The target is 4a-hydroxytetrahydrobiopterin dehydratase from Paracoccus: MNRLTAQKASAGVAQLDGWKVKDDTIMRRIKTRDFAEALRIANLAGEVAEQRNHHPEIRLGWGFCRITFTTHDAGGLTQADLDAAAALDAALAGG

The starting binder is a nanobody of 122 residues: QVQLVETGGGLVQAGGSLRLSCAASGNTFLINRMGWYRQAPGKQRELVAAITFLDKTKYADSVQGRFTISRDNAKNAVYLQMNSLTPEDTAVYFCNARRGILINSPGAQTYWGQGTQVTVSS

The two are predicted to dock like this:
């Protein structure tokens, strides 16, 4: 898996909904109405991750769920990160 | 598994309104999308409206502005408010739910109700 340049990462993230590049990661923080909603997002992200065998870090609490992708073996962002983020965006929109 | 029960169908005059309800029971926590489809005699089943657990909505062009879908996650229910009905809205309306996002697991994650008849007379 080839590490993306900063230019390619930024271009790829621009095609996504609500994702930002932060250092060598991409992340989306989703504001939620309560804890149950945050947990539903986390479970959906887990299903995406298992299907794609590419796993994020997930942080959630009451009112938010934050999803972070990076490719540790590449030391930064790869196309797999962008593809996983896009898959999660599609799942959140109802497929 | 998930069971869906529709209520609220019936006979109504053109220009009138109906509100359909669908209650989901069973293993409902991971249902991410619910919606309504309809099938008129001799026609294919078509999407009417869909809504995600985050309240993102989609409508068929033919019902945009007249129908409103809403969802109560705590009650595991979805509702369809149908206003300005015409005879062309006459159909059996089916509640639909999709659990998870297991792409390439067709049919295993989709649930249907038995349908409720809506008849709009002129």
């Amino acid at each position: 898996m080839n590490r993306l340049t900063a230019q390619k990462a930024s271009a790829g993230v621009a095609q996504l909904d609500g994702w930002k590049v932060k250092d060598d990661t991409i992340m989306r923080r989703i504001k939620t109405r309560d804890f149950a909603e945050a947990l539903r997002i986390a479970n959906l992200a887990g299903e995406v991750a298992e299907q794609r065998n590419h796993h994020p870090e997930i942080r959630l609490g009451w009112g938010f769920c934050r999803i972070t992708f990076t490719t540790h073996d590449a030391g930064g962002l790869t196309q797999a990160d962008l593809d996983a983020a896009a898959a999660l965006d599609a799942a959140l929109a109802g497929g | 598994q998930v069971q869906l029960v529709e209520t609220g169908g019936g006979l109504v005059q053109a220009g009138g309104s109906l509100r359909l309800s669908c209650a989901a029971s069973g293993n409902t926590f991971l249902i991410n999308r619910m919606g309504w489809y309809r099938q008129a005699p001799g026609k294919q089943r078509e999407l009417v409206a869909a809504i995600t657990f985050l309240d993102k909505t989609k409508y068929a062009d033919s019902v945009q502005g007249r129908f409103t879908i809403s969802r109560d996650n705590a009650k595991n229910a979805v509702y369809l408010q149908m206003n300005s009905l015409t005879p062309e809205d006459t159909a059996v309306y089916f509640c639909n739910a999709r659990r998870g996002i297991l792409i390439n697991s067709p049919g295993a994650q989709t649930y249907w109700g038995q349908g409720t008849q809506v008849t709009v007379s002129s």

The site is a largely helical surface where the target's Ile41, Leu44, Val48, Ala91 and Leu92 form a nonpolar patch, bordered by Arg33, Glu37, Arg40, Glu47, Gln51 and the C-terminal tail. Numbering is sequential along each chain and follows no antibody scheme.

All structures and binding effects here are computed, and none has been measured. Each variant is built on and compared with the template, meaning the best design so far.

## Variant 1

Q: What do R33S in CDR1 and I101Q, L102M and N104G in CDR3 do together?

A: The modelled interface deteriorates sharply. In the template, binder Arg33 hydrogen-bonds to the backbone of target Gly94, and binder Ile101 lies against the target's Leu44, Glu47, Val48 and Ala91. Shortening the arginine and making the isoleucine polar could both cost contact, but the variant cannot be placed reliably and no substitution is isolated.

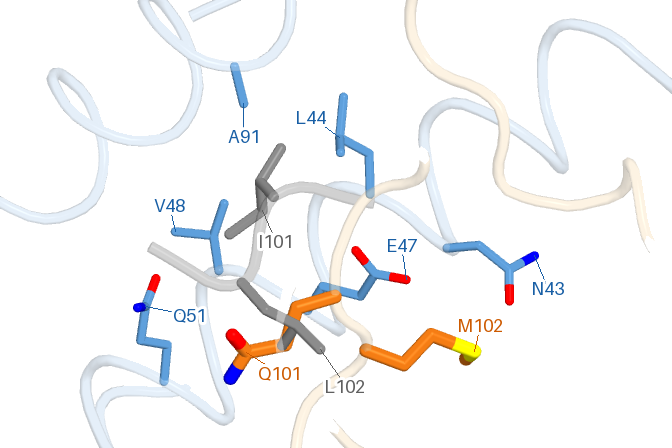
I101Q and L102M overlaid on the template's pose near target Leu44, Glu47 and Gln51, with old side chains gray, new ones orange and target residues blue. Dashes in these pictures mark polar contacts in a single prediction; the text goes by what most predictions agree on, which may be fewer bonds.

## Variant 2

Q: How does the binder take L30S in CDR1, T52S and F53Y in CDR2, and I103N in CDR3?

A: The set is computed to be strongly unfavorable. Binder Leu30 had touched target Asn43, Thr52 target Ala93, and Phe53 the target's Glu37, Arg40, Ile41 and Leu44. Every replacement is more polar, which may suit this surface poorly, though the binding mode is too uncertain to tell.

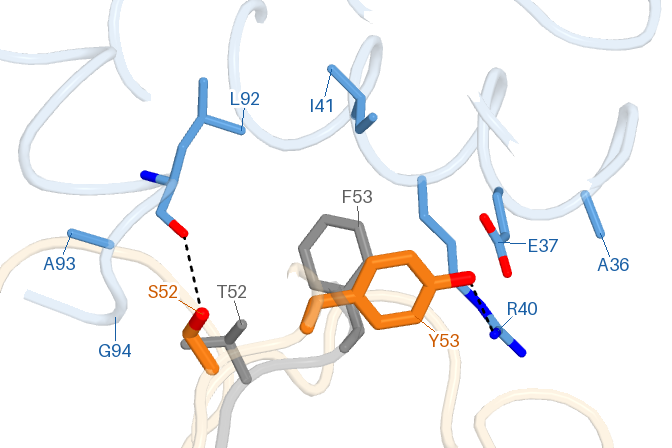
F53Y and T52S near target Arg40, Ile41 and Ala93.

## Variant 3

Q: What follows from F29M, D55F, I101R and I103L, spread over all three loops?

A: Again the modelled interface deteriorates greatly. D55F removes the acid that pairs with target Arg33, and I101R puts a charge where isoleucine met target Leu44 and Val48. Either might be costly, but no dependable arrangement emerges to check.

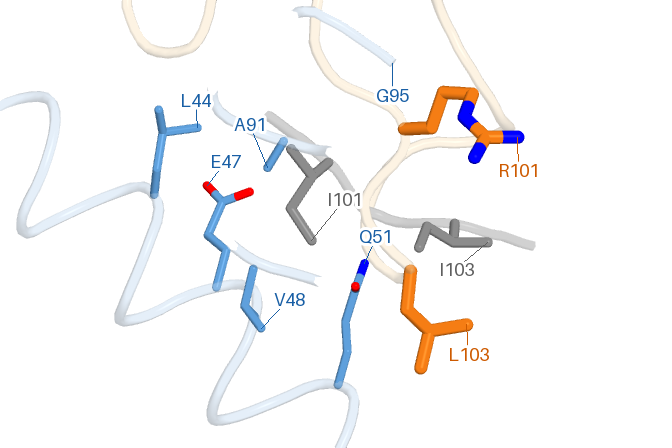
I101R and I103L near target Leu44, Val48 and Gln51.

## Variant 4

Q: What does F29L do alone in CDR1?

A: It is computed to be unfavorable. The binder's phenylalanine rests against target Leu39 and Arg40. Leucine is smaller and may cover them less well, although its position is unresolved.

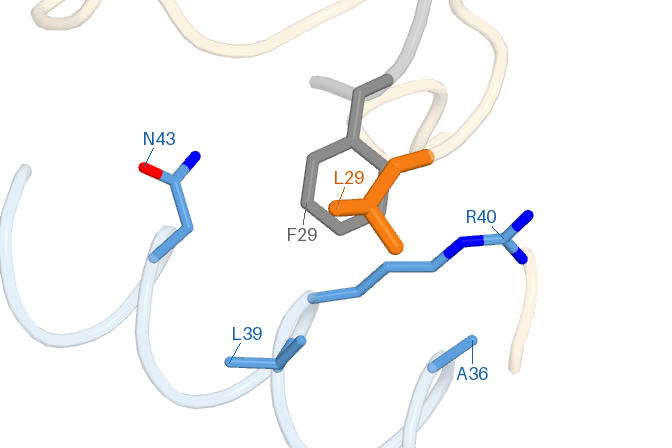
F29L beside target Leu39 and Arg40.

## Variant 5

Q: And G100F alone in CDR3?

A: The modelled interface deteriorates. Binder Gly100 only grazes target Glu47. Phenylalanine adds bulk and restricts the backbone, which this loop may not accommodate as it stands; the model settles on no clear placement.

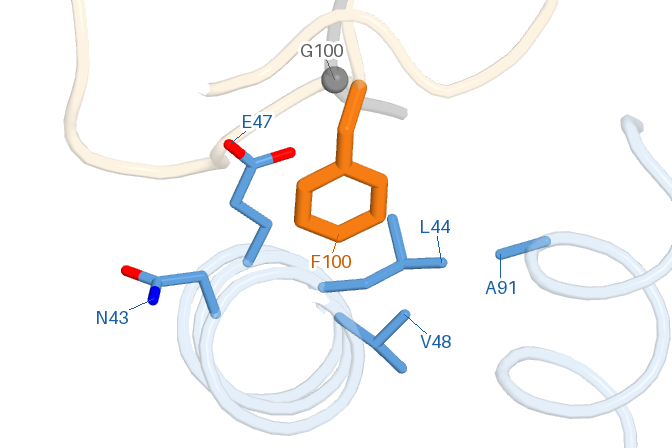
G100F overlaid on the template's pose near target Leu44, Glu47 and Val48.

## Variant 6

Q: What happens with N32I in CDR1?

A: This substitution is computed to be unfavorable too. Binder Asn32 makes only light contact with the target's Leu44, Ala91 and Gly94. Isoleucine gives up the amide's ability to hydrogen-bond, but with the docking uncertain, the contacts do not explain the loss.

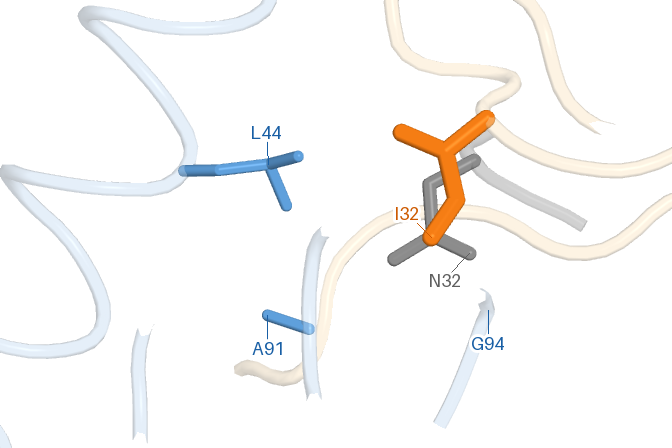
N32I near target Leu44, Ala91 and Gly94.

## Variant 7

Q: How does F53M fare alone in CDR2?

A: The modelled interface deteriorates. Binder Phe53 spans the target's Glu37, Arg40, Ile41 and Leu44, while its backbone hydrogen-bonds to target Arg33. Flexible methionine may anchor this template less firmly than a ring, and the variant finds no trustworthy fit.

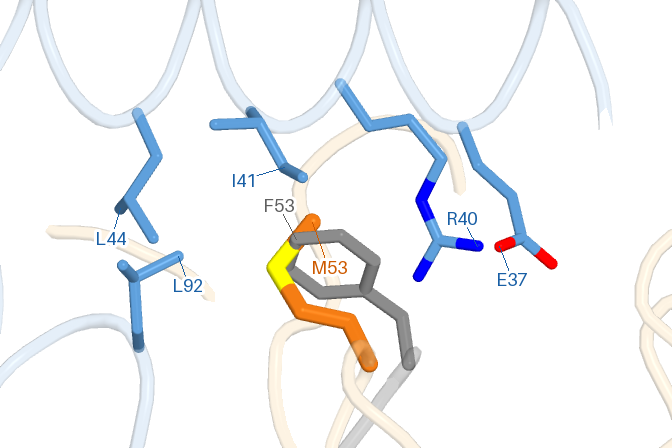
F53M among target Glu37, Arg40, Ile41 and Leu44.

## Variant 8

Q: What if F29L, F53M and G100F are combined with N104R in CDR3?

A: The combination is computed to be strongly favorable and becomes the template. Binder Phe100 now lies across the target's Leu44, Glu47, Val48, Gln51 and Ala91, largely the area Ile101 had covered. Binder Met53 keeps target Arg40, Ile41 and Leu44 and adds Leu92, giving up Glu37 and the backbone bond to Arg33. Binder Leu29 now meets target Asn43, while Leu30 moves from there to target Leu44 and Glu47.

Three of these substitutions were unfavorable alone, so the gain seems to depend on context, perhaps through the loops repacking together over the nonpolar patch. Binder Arg104, like the asparagine before it, makes no lasting contact, but it is untested alone and may contribute indirectly.

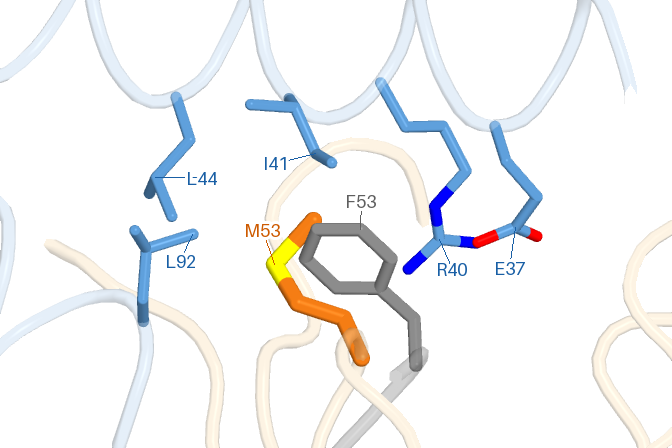
F53M with target Arg40, Ile41, Leu44 and Leu92.

## Variant 9

Q: What does L30R do in CDR1 of this template?

A: The modelled interface deteriorates markedly. Binder Arg30 forms a salt bridge with target Glu47 but loses leucine's contact with target Leu44. Binder Asn32 also loses a hydrogen bond to the backbone of target Gly95. An exposed charge pair apparently cannot repay the lost nonpolar packing.

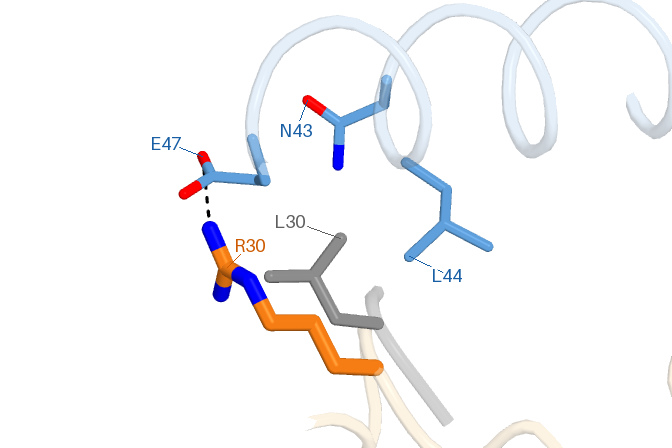
L30R near target Asn43, Leu44 and Glu47.

## Variant 10

Q: What about L30I, an isomer at the same position?

A: Even this is computed to be highly unfavorable. Binder Ile30 only brushes target Glu47 and misses Leu44. Binder Leu54 also leaves target Ile41, and Asn32's bond to target Gly95 goes. Isoleucine branches closer to the backbone, which suggests that shape matters here as well as hydrophobicity.

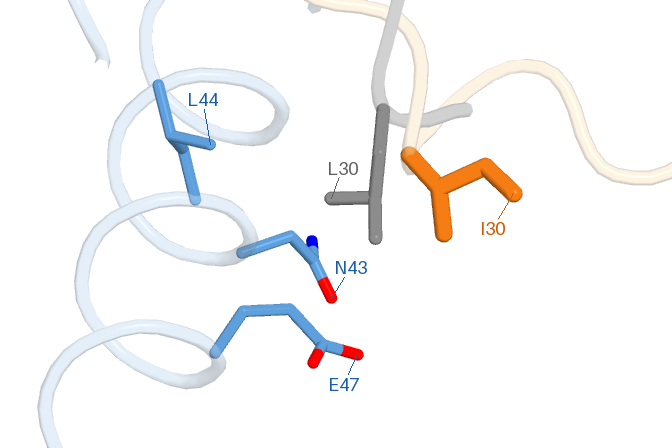
L30I near target Asn43, Leu44 and Glu47.

## Variant 11

Q: How does an acid behave there, in L30E?

A: A large deterioration of the modelled interface follows. Binder Glu30 holds no stable contact, plausibly because target Glu47 repels it and Leu44 offers a charge nothing. Binder Leu29 switches from target Asn43 to Arg40, Leu102 reaches target Glu47, and Asn32 again releases target Gly95.

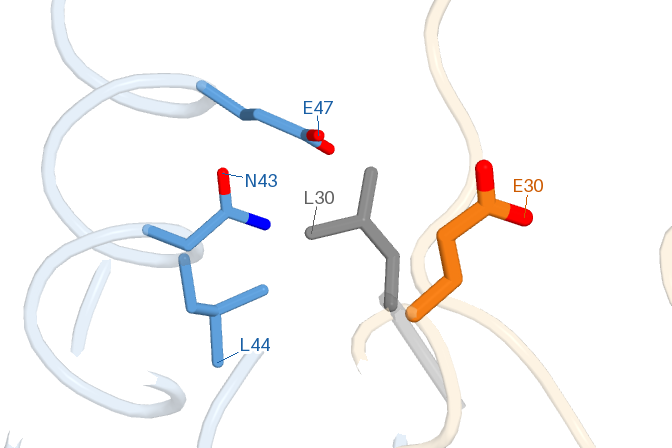
L30E near target Asn43, Leu44 and Glu47.

## Variant 12

Q: And with the side chain removed, in L30G?

A: Removal is computed to be very unfavorable. Binder Gly30 just skims target Asn43, and the bond from Asn32 to target Gly95 is lost once more. All four single replacements of Leu30 give up target Leu44, making that contact a likely source of leucine's value.

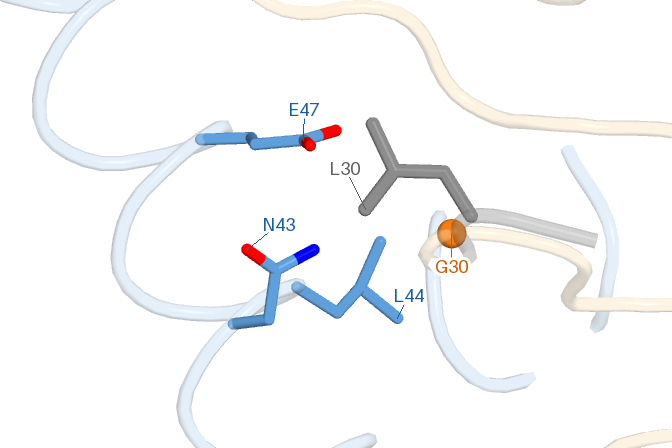
L30G near target Asn43, Leu44 and Glu47.

## Variant 13

Q: What comes of L29Q, L30W and N32H in CDR1, with L54N in CDR2?

A: The modelled interface deteriorates severely. The set replaces the binder's well-fitted Leu30, the Asn32 amide that bonds to the backbones of target Ala91 and Gly95, and Leu54, which covers target Ile41 and Leu92. With no credible complex to inspect, the cost cannot be divided among the substitutions.

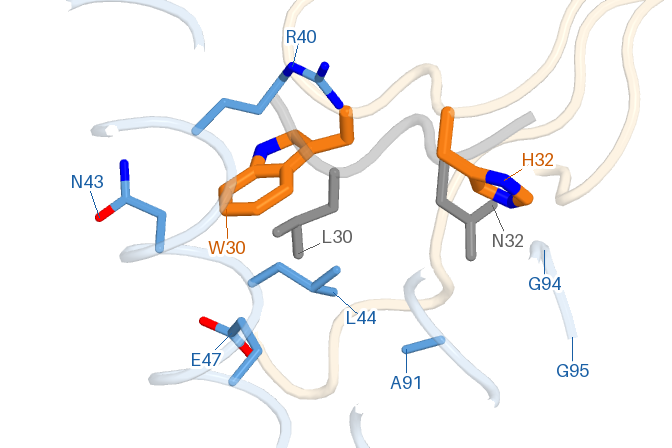
L30W and N32H near target Leu44, Glu47, Ala91 and Gly95.

## Variant 14

Q: What is the effect of I31D and N32Y in CDR1, D55R in CDR2 and F100Y in CDR3?

A: Together they are computed to be strongly unfavorable, and the binder shifts on the target. Binder Asp31 forms a salt bridge with target Arg40, where Ile31 made a backbone hydrogen bond. Binder Arg55 pairs with target Glu37 but sits near the like charge of target Arg33, the old aspartate's partner.

Meanwhile, binder Tyr32 loses asparagine's hydrogen bonds, Tyr100 leaves the helix for target Gly95, and Leu29 and Leu30 disengage. The new salt bridges, and new contacts from binder Leu102 and Ile103, seem a poor trade for that core.

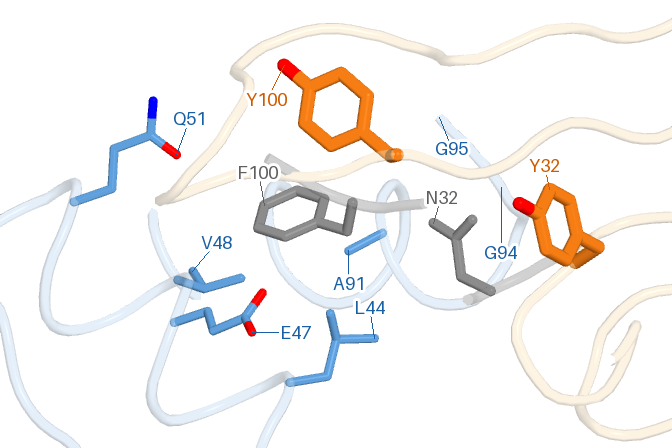
F100Y and N32Y with target Leu44, Val48, Ala91 and Gly95.

## Variant 15

Q: How does L54F fare in CDR2?

A: The modelled interface deteriorates substantially. Binder Leu54 nestles against target Ile41 and Leu92. A rigid ring may be too bulky for that spot, though the variant's placement is too doubtful to show a clash.

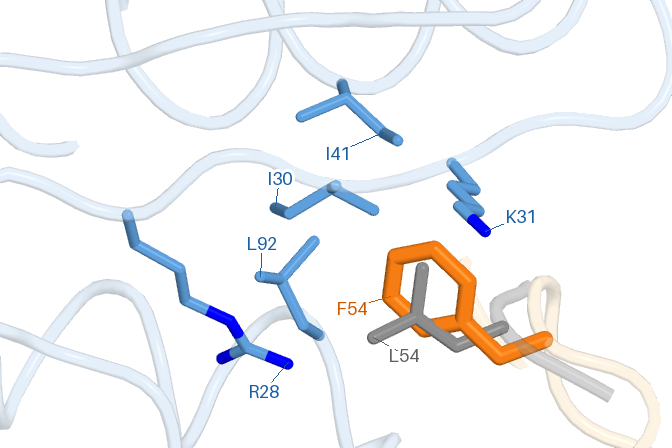
L54F near target Arg28, Ile30, Ile41 and Leu92.

## Variant 16

Q: What do L29I and L30N in CDR1, M53L in CDR2 and P106G in CDR3 bring?

A: They are computed to be unfavorable. Binder Ile29 keeps target Asn43, and position 106 stays out of contact. However, binder Asn30 only grazes the helix, and Leu53 retains just a faint touch on target Leu44 and Leu92, losing methionine's hold on Arg40 and Ile41. Binder Leu54 also leaves target Ile41. Thinner packing probably outweighs a new contact between binder Arg98 and target Gly95.

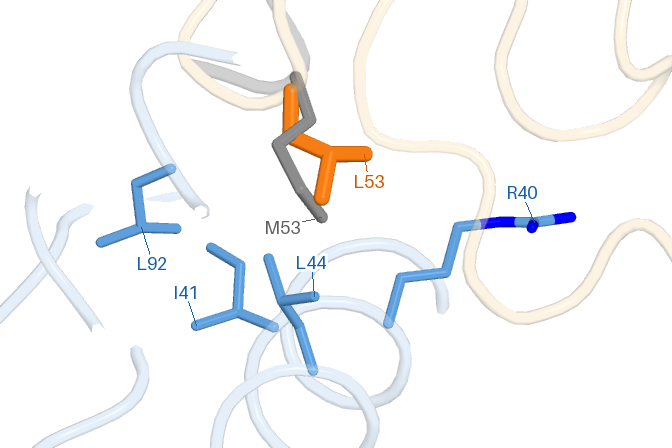
M53L near target Arg40, Ile41, Leu44 and Leu92.

## Variant 17

Q: What results from L30I, T52K, R98W and F100S, across all three loops?

A: The modelled interface deteriorates steeply, leaving the binder's orientation undetermined. L30I was already costly alone, and F100S removes the ring covering target Leu44 and Val48. The other substitutions add bulk near target Ala93 and Gly94, with unknown individual effects.

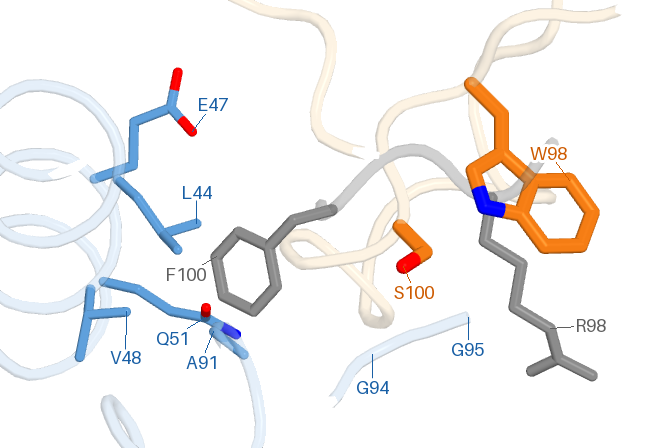
F100S and R98W near target Leu44, Val48 and Gly94.

## Variant 18

Q: How about R33F in CDR1, T52G and D55A in CDR2, and I101F in CDR3?

A: This group is computed to be highly unfavorable. Binder Arg33 and Thr52 had touched target Gly94 and Ala93, and Asp55 had paired with target Arg33. Disturbing these edge contacts together may loosen the binder, but the prediction is too unsure to confirm it.

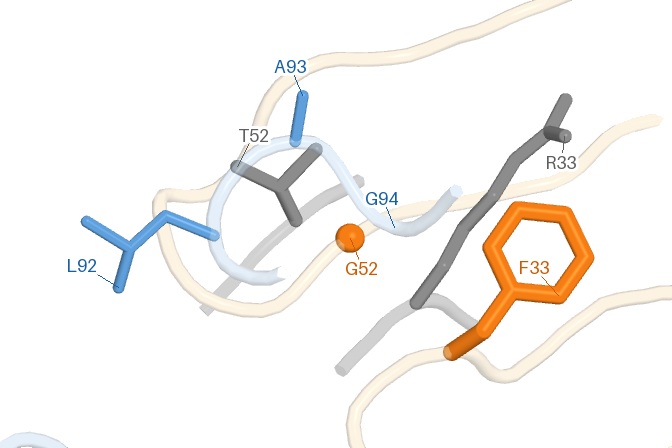
T52G and R33F near target Leu92, Ala93 and Gly94.

## Variant 19

Q: What does L102S do in CDR3?

A: The modelled interface improves, and this variant becomes the template. Binder Ser102 has less contact with target Gln51 than leucine did, but its neighbors gain. The backbones of binder Ile101 and Ile103 now hydrogen-bond to Gln51, and Ile103 reaches target Val48. The smaller side chain may let the loop settle closer. Binder Asn32 loses its bond to target Gly95 here too, so that bond appears dispensable.

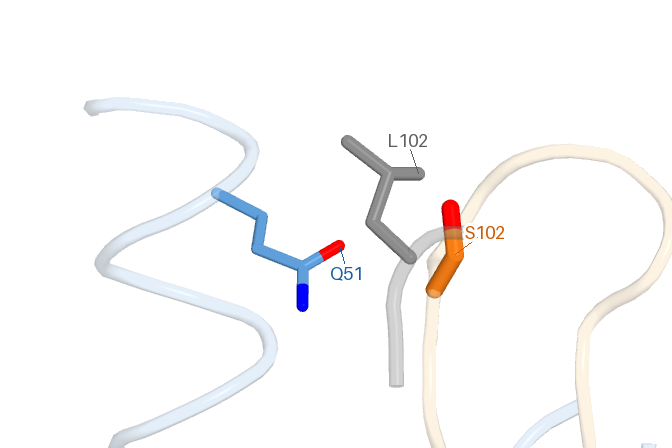
L102S beside target Gln51.

## What this target wants

The best design carries F29L, F53M, G100F, L102S and N104R. Its interface is confidently predicted and computed to be far more favorable than the starting one.

Final sequence: QVQLVETGGGLVQAGGSLRLSCAASGNTLLINRMGWYRQAPGKQRELVAAITMLDKTKYADSVQGRFTISRDNAKNAVYLQMNSLTPEDTAVYFCNARRFISIRSPGAQTYWGQGTQVTVSS

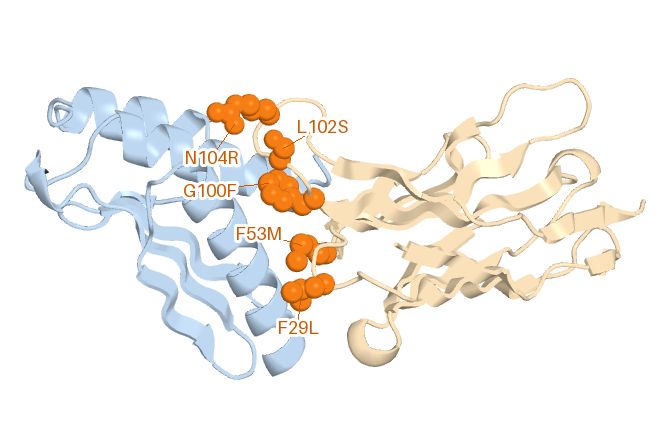
The final complex, with the target pale blue, the binder pale orange and side chains that differ from the start as orange spheres.

The predictions favor a nonpolar core drawn from all three binder loops. Phe100 spreads over target Leu44, Val48 and Ala91, while Met53 and Leu54 cover target Ile41 and Leu92. Position 30 favors leucine specifically, reaching target Leu44 and Glu47. Leu29, Met53 and Phe100 are favored only in the combination that includes Arg104.

Around that core, the model favors a small serine at binder position 102, with the neighboring backbone bonded to target Gln51. Binder Asn32 and Arg98 hydrogen-bond to the backbones of target Ala91 and Gly94, and Asp55 pairs with target Arg33. In the framework, Arg71 pairs with target Glu37 and Asn73 bonds to target Arg40, although neither is tested by substitution.

The predictions argue against a charge, isoleucine or glycine at binder position 30, phenylalanine at 54, and salt bridges gained at the expense of nonpolar packing.